User: What chemical problem does this site on the Macrodomain Ter protein of Vibrio parahaemolyticus pose?

The target sequence is: MKYQQLENLECGWKWKYLIKKWKDGEAITRHIDTSEADAAIAELRRIEHEPTLVLAWIEKHMSEELENKLKQAIRAKRKRHFNAEQVHTKKKSIDLDYRVWEKLSNRANELGCTLSDAIEYLLSEASRSEKASQKVTSIKEDLSKLLSS

The starting minibinder is: GFIIHIIVRAPQFIGQTFVVFVFADYTDGSDEETSVDVTVNSNGNLDFYVTFDLDADNLTFIDVYAFLEDDDDDDDDGSPYTDDDDTTYEVV

In silico complex, binder last:
């Protein structure tokens, strides 16, 4: 069933999130007793490929402070996972000099649009300017032929 | 390791705090993720830095997802408020 496969995938993401937070030095368990917290961490590290055990671990041991952040992290991973599978939602990143970014951001604010929309608009304007220049050149050539005859 | 300066446009949320998730993808198919709480500044931007452990020369792209810190909406339409189309970055 499709739902069980998705739950297994998301449990893997939950495990990775928790391990990352633990490696970053955050307290990820609800246990005040250091011995209980250390035991819970040791269990978490052993259960990477055990979705049911990961879910049980979260219910028993995970800090309540992480509950909403974990939910949001999984929403982000889910969106990212499904975006990567769609041709129309594929993204590309560019690294911009700050001065270029500032000009683009200011222009997007003036137009009331996204950065992508602003870039698309600027590219369209460049094309229109190029076509107008070609038209002027063609008119000059036609006029020159007429005057020389 | 490297540091990334990230700017996300969110002008309707000035003064509000988001939990921001950042994903770095690399040429070998691996990824890194991090999260940070960021408040929208007076210019209408989430403007922040994050650090990743791997080699910046292998970075292929960055994904950013931002949620209001105190969002109490649990349904599936609680989508991130940021679209990557409003995000820019610079490797420092």
């Amino acid at each position: 069933m499709k739902y069980q496969q998705l739950e297994n995938l998301e449990c893997g993401w939950k495990w990775k999130y928790l391990i990352k937070k633990w490696k970053d030095g955050e307290a990820i368990t609800r246990h005040i007793d250091t011995s209980e917290a250390d035991a819970a961490i040791a269990e978490l590290r052993r259960i990477e490929h055990e979705p049911t055990l990961v879910l049980a671990w979260i219910e028993k041991h995970m800090s309540e402070e992480l509950e909403n952040k974990l939910k949001q992290a999984i929403r982000a991973k889910r969106k990212r996972h499904f975006n990567a599978e769609q041709v129309h939602t594929k993204k590309k990143s560019i690294d911009l000099d700050y001065r270029v970014w500032e000009k683009l951001s200011n222009r997007a604010n003036e137009l009331g649009c996204t950065l992508s929309d602003a870039i698309e608009y600027l590219l369209s304007e460049a094309s229109r300017s190029e076509k107008a220049s070609q038209k002027v050149t063609s008119i000059k050539e036609d006029l020159s032929k007429l005057l020389s005859s | 390791g490297f540091i990334i300066h990230i700017i996300v446009r969110a002008p309707q949320f000035i003064g509000q705090t988001f939990v921001v998730f950042v994903f770095a993808d690399y040429t070998d198919g691996s990824d890194e993720e991090t999260s940070v709480d960021v408040t929208v500044n007076s210019n209408g931007n989430l403007d922040f830095y994050v650090t990743f452990d791997l080699d910046a020369d292998n970075l292929t792209f960055i994904d950013v997802y931002a949620f209001l810190e105190d969002d109490d909406d649990d349904d599936d339409d609680g989508s991130p408020y940021t679209d990557d189309d409003d995000t820019t970055y610079e490797v420092v």

Advisor: The site is largely helical and rich in lysine and arginine, with small alanines and a tryptophan among them. A binder has to accommodate dense positive charge while covering the nonpolar patches in between. All structures and binding outcomes here are computed from models of the complex, not measured.

User: What does the binder mutation E90K do, in strand 6?

Advisor: Predicted binding is unchanged. Glutamate and lysine both merely graze target D95 and L96, probably too loosely for the charge reversal to matter. The starting design remains the parent sequence, the best so far, on which each step builds.

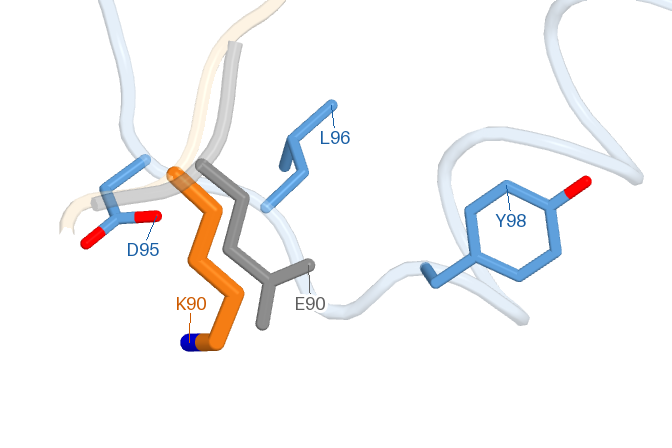
E90K beside target D95, L96 and Y98, with the old side chain gray, the new one orange and target residues blue. The close-ups each come from a single predicted structure, whose polar contacts are dashed; the discussion ignores those that don't recur across predictions.

User: And Y89I, next door?

Advisor: It ranks worse and is dropped. Tyrosine rests against target S93, whereas isoleucine finds no stable contact, perhaps because it is too short. Backbone hydrogen bonds from binder L68 to target Q72 and from binder D73 to target R75 also disappear.

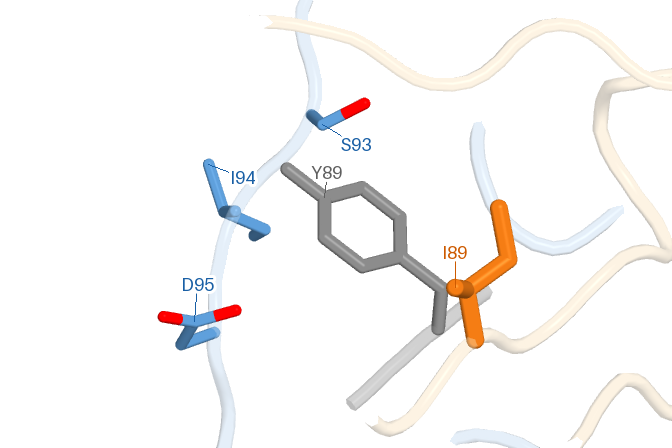
Y89I with target S93, I94 and D95.

User: What about D25P in strand 2 together with F67R in strand 5?

Advisor: Computed binding goes down sharply, and the model cannot place the binder reliably. In the parent sequence, D25 forms a salt bridge with target R80, and F67 lies against target Q72, R75 and A76. Proline removes a charge and may distort the strand, while arginine brings positive charge to a positive surface. Either could be responsible, and neither is kept.

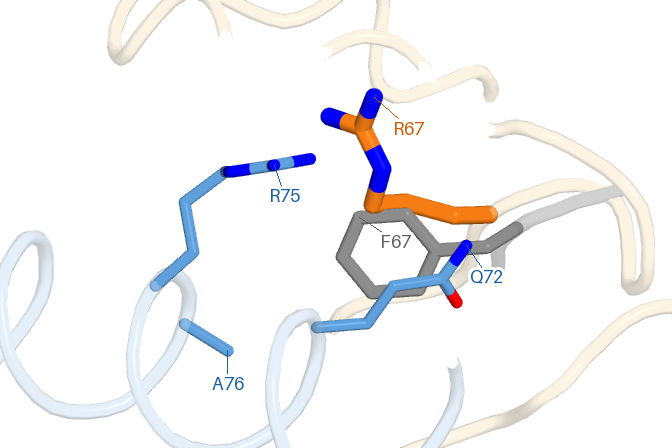
F67R with target Q72, R75 and A76.

User: How does F21Q fare, in strand 2?

Advisor: It is predicted to impair binding. Phenylalanine covers target Q72, A73 and A76, but glutamine reaches only the alanines, whose methyl groups probably suit a nonpolar ring better. Binder L68 loses its hydrogen bond to Q72, though binder D85 gains packing on target K91. F21 stays.

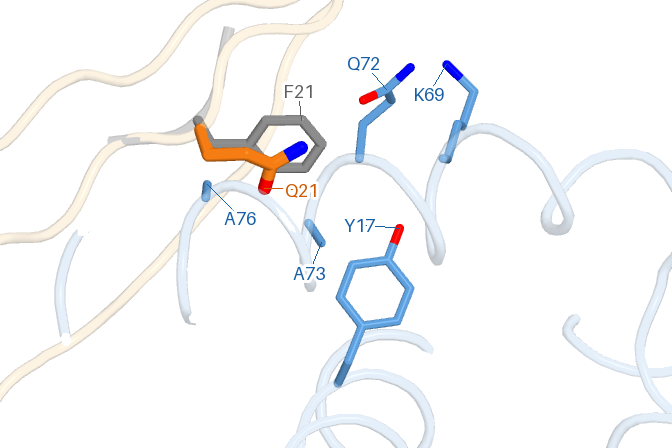
F21Q with target Y17, K69, Q72, A73 and A76.

User: What happens with D73E, in a binder loop?

Advisor: The design ranks about the same, so the parent sequence stands. Both residues make a backbone hydrogen bond with target R75, which plausibly makes side-chain length unimportant. Binder I62 loses its backbone hydrogen bond to target S93 at no evident cost.

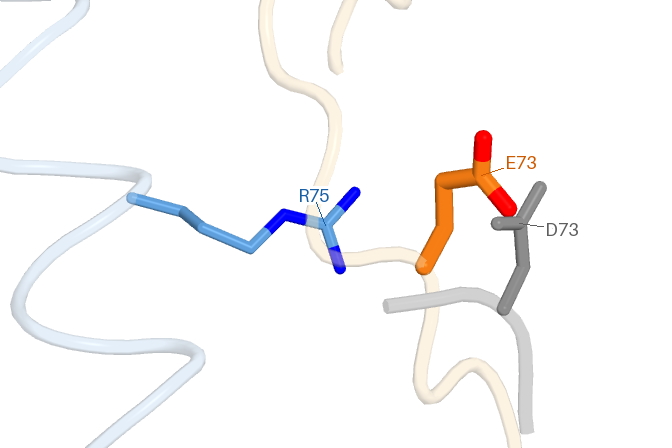
D73E with target R75.

User: And E90T?

Advisor: Computed binding holds level. Threonine only brushes target D95, again suggesting a peripheral position. A salt bridge appears between binder D76 and target R78, but the mutation is not adopted.

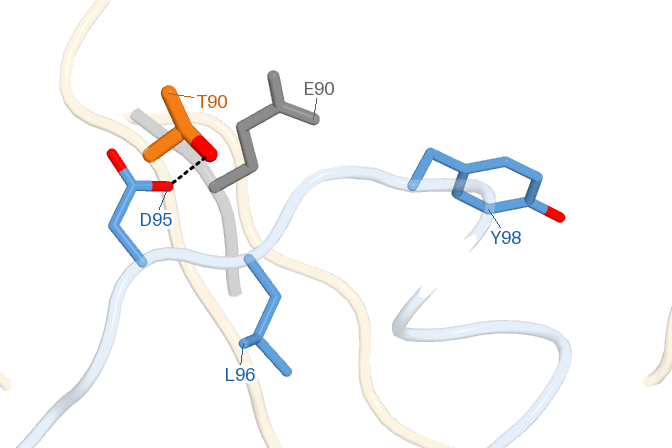
E90T with target D95, L96 and Y98.

User: What does T87I do, in strand 6?

Advisor: It leaves predicted binding unchanged and is set aside. Threonine hardly reaches target L115, and isoleucine has no lasting partner, so its extra nonpolar surface seems to go unused. Binder I62 again loses its bond to target S93.

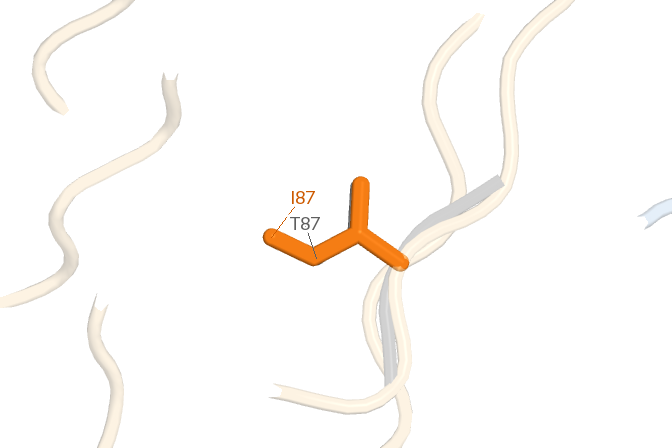
T87I, with the old binder overlaid on the new pose and no target residue near enough to draw.

User: What if T87I is combined with D31E, in strand 3?

Advisor: The pair ranks level with the parent sequence and is not retained. D31 forms a salt bridge with target R80, and the longer glutamate reaches target K77 as well, while I87 stays clear of the target. An added salt bridge need not help, possibly because exposed charges are already well solvated.

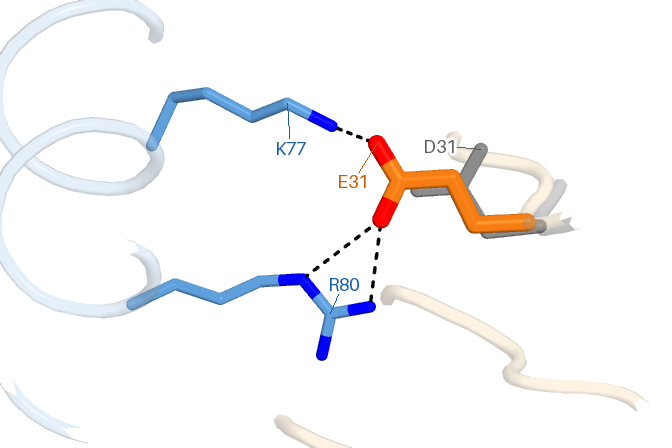
D31E with target K77 and R80.

User: How about D73S with Y89Q?

Advisor: Predicted binding is improved, and this becomes the parent sequence. S73 keeps the backbone hydrogen bond with target R75. Q89 hydrogen bonds to target S93, where tyrosine only packed. Elsewhere, binder E33 gains packing on target K16, and binder T88 loses its hydrogen bond to target W101. An amide suits a serine partner, which may explain the gain, but neither mutation is tested alone.

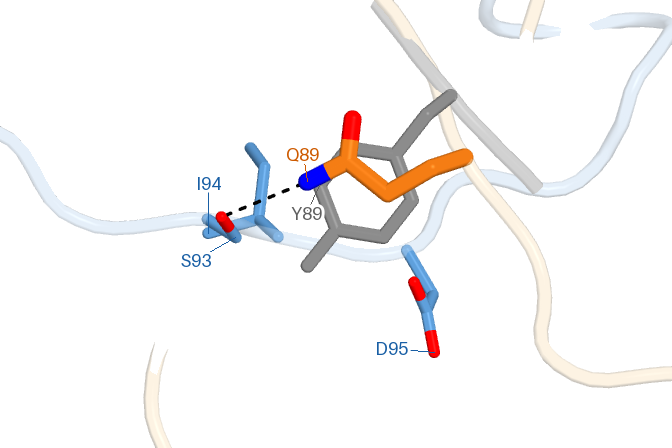
Y89Q with target S93, I94 and D95.

User: What does S35D do, in strand 3?

Advisor: Computed binding goes up. Serine hydrogen bonds with target K21; aspartate forms a salt bridge with that lysine and a hydrogen bond with target Y17. A carboxylate seems well matched to this pairing of positive charge and hydroxyl donor. S35D joins D73S and Y89Q in the parent sequence.

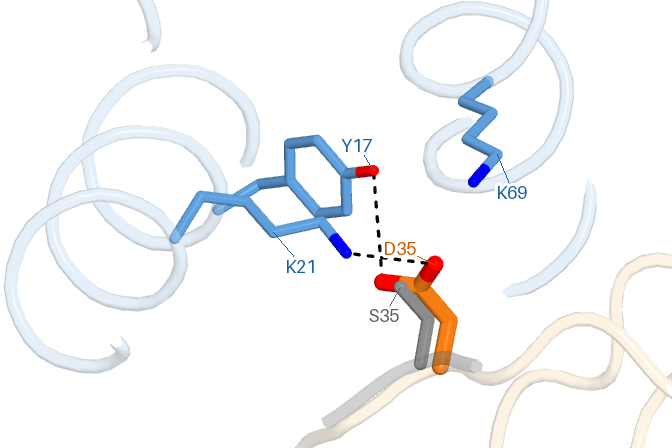
S35D with target Y17, K21 and K69.

User: And G78L, in a binder loop?

Advisor: By the model, it is about as likely to bind, so glycine stays. G78 skims target R75, whereas leucine leans on target K79. Binder R9 and D63 also gain packing on target A108 and R80, respectively. The contacts do not explain why this brings no benefit.

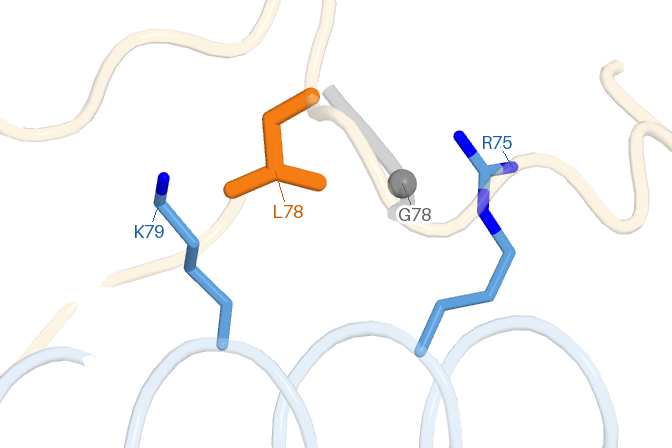
G78L with target R75 and K79.

User: What about R9K in strand 1 together with D31M?

Advisor: Predicted binding is reduced, and both are discarded. R9 lies against target W101, S105 and L115 and hydrogen bonds to S105 and N109. Lysine still packs on W101 and S105, but loses L115 and hydrogen bonds to N106 instead. D31, which now bridges to target K16 and R80, becomes a neutral methionine that only grazes K77 and R80. Losing either the broad guanidinium group or the acid could explain the decline, which a new salt bridge from binder D83 to target K91 does not offset.

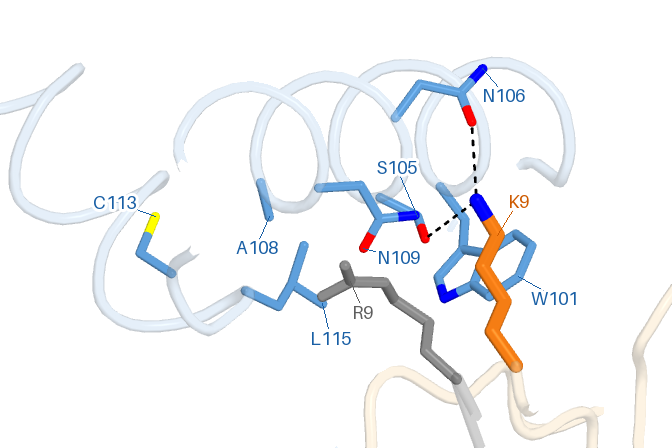
R9K with target W101, S105, N106, A108, N109, C113 and L115.

User: How does F67M compare?

Advisor: Computed binding is essentially unchanged, and F67 is retained. Methionine packs on target Q72 and A76 but misses R75. Meanwhile, binder F21 gains contact with A76, and binder E69 a backbone hydrogen bond with Q72. A flexible nonpolar side chain can apparently stand in for the ring here.

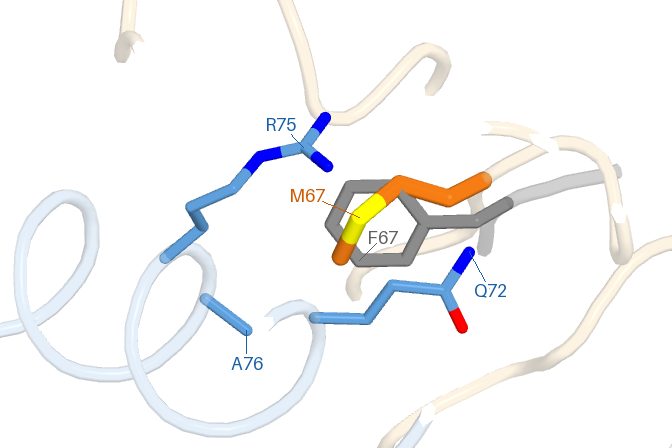
F67M with target Q72, R75 and A76.

User: And N45F, in strand 4?

Advisor: It ranks no better or worse and is left out. Asparagine is only just within reach of target W101, and phenylalanine settles on no target residue, so the ring seems poorly placed to use that tryptophan.

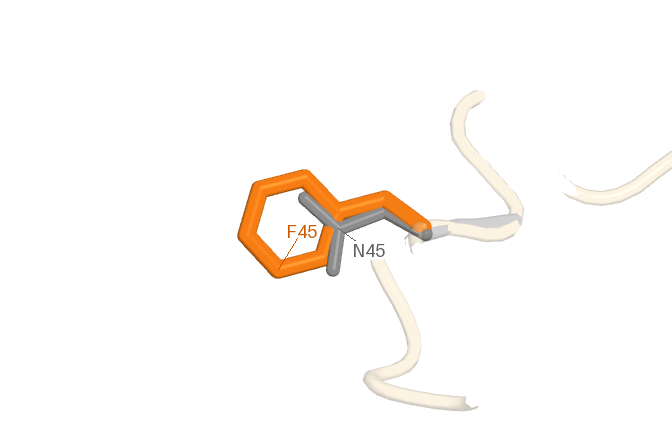
N45F, with the old binder overlaid on the new pose and no target residue near enough to draw.

User: What happens with F23M in strand 2 plus T34D in strand 3?

Advisor: This design is less likely to bind, by the model, and is not carried forward. Methionine touches target A76, K77 and R80, as phenylalanine does, but may cover them less well. T34 hardly contacts target K20 and D24; aspartate forms a salt bridge with K20 but sits near the like charge of D24. Binder D76 also loses its bridge to target R78. Repulsion, poorer packing or both could be at work.

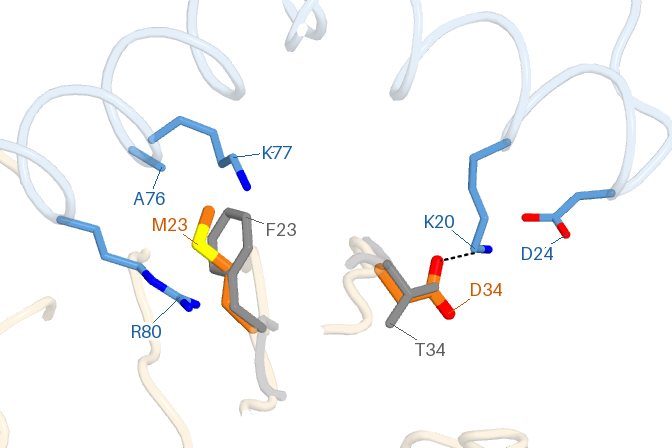
F23M and T34D with target K20, D24, A76, K77 and R80.

User: What does F61Y do, in strand 5?

Advisor: Predicted binding stays about the same, as does the parent sequence. The ring's packing moves from target K92 to S93, and the added hydroxyl shows no hydrogen bond to the target, so the exchange looks even.

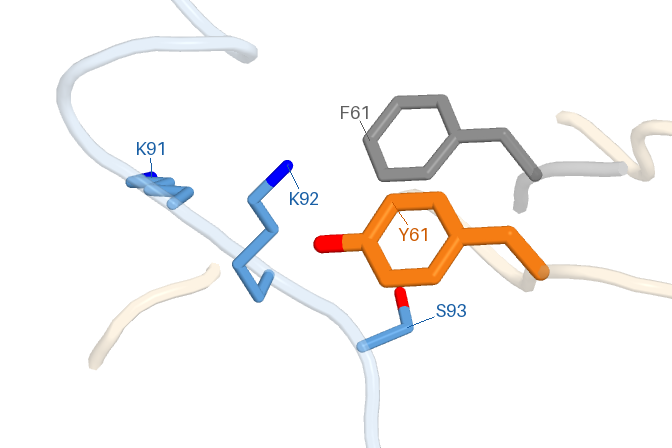
F61Y with target K91, K92 and S93.

User: And D63K, in the same strand?

Advisor: It ranks far worse and is rejected. Aspartate forms salt bridges with target R80 and K91. Lysine loses them and scarcely meets R80, and the binder shifts on the target. The likely cause is a positive charge placed between positive partners.

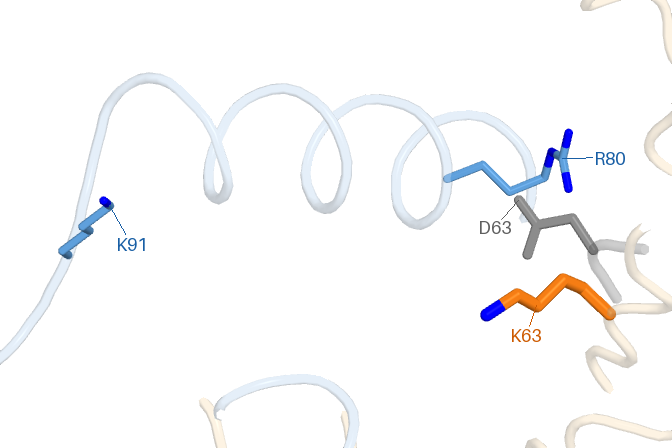
D63K with target R80 and K91.

User: Which design is best overall?

Advisor: The one carrying S35D, D73S and Y89Q, which ranks far better than the start and has a confidently predicted interface.

Its sequence is: GFIIHIIVRAPQFIGQTFVVFVFADYTDGSDEETDVDVTVNSNGNLDFYVTFDLDADNLTFIDVYAFLEDDDSDDDDGSPYTDDDDTTQEVV

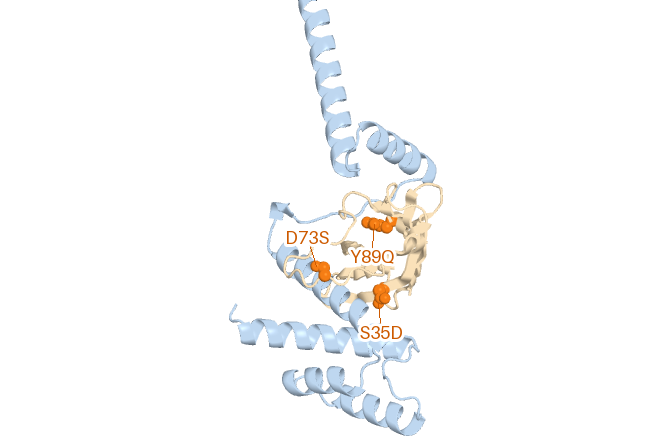
The final complex, with the target pale blue, the binder pale orange and side chains that differ from the start as orange spheres.

User: So what does this target want from a binder?

Advisor: The predictions favor nonpolar packing surrounded by well-placed acids. Binder F21, F23, Y65 and F67 cover the target helix from Q72 to R80, with methionine tolerated at 67. Among the binder's acids, D63 meets target R80 and K91, and D35 meets Y17 and K21; these have the clearest support from single mutations. D25, D31, E33 and D37 pair with further positive charges.

The favored design also has binder R9, I7 and T88 against target W101, and Q89 hydrogen bonding to target S93, although the glutamine's benefit is seen only alongside S73. The substitutions tried at binder positions 45, 61, 78, 87 and 90 make little predicted difference.

The predictions argue against lysine at binder position 63, glutamine at 21 and isoleucine at 89. Less certainly, since these come from paired mutations, they discourage proline at 25, arginine at 67, an acid beside target D24, and giving up R9, F23 or the negative charge at 31.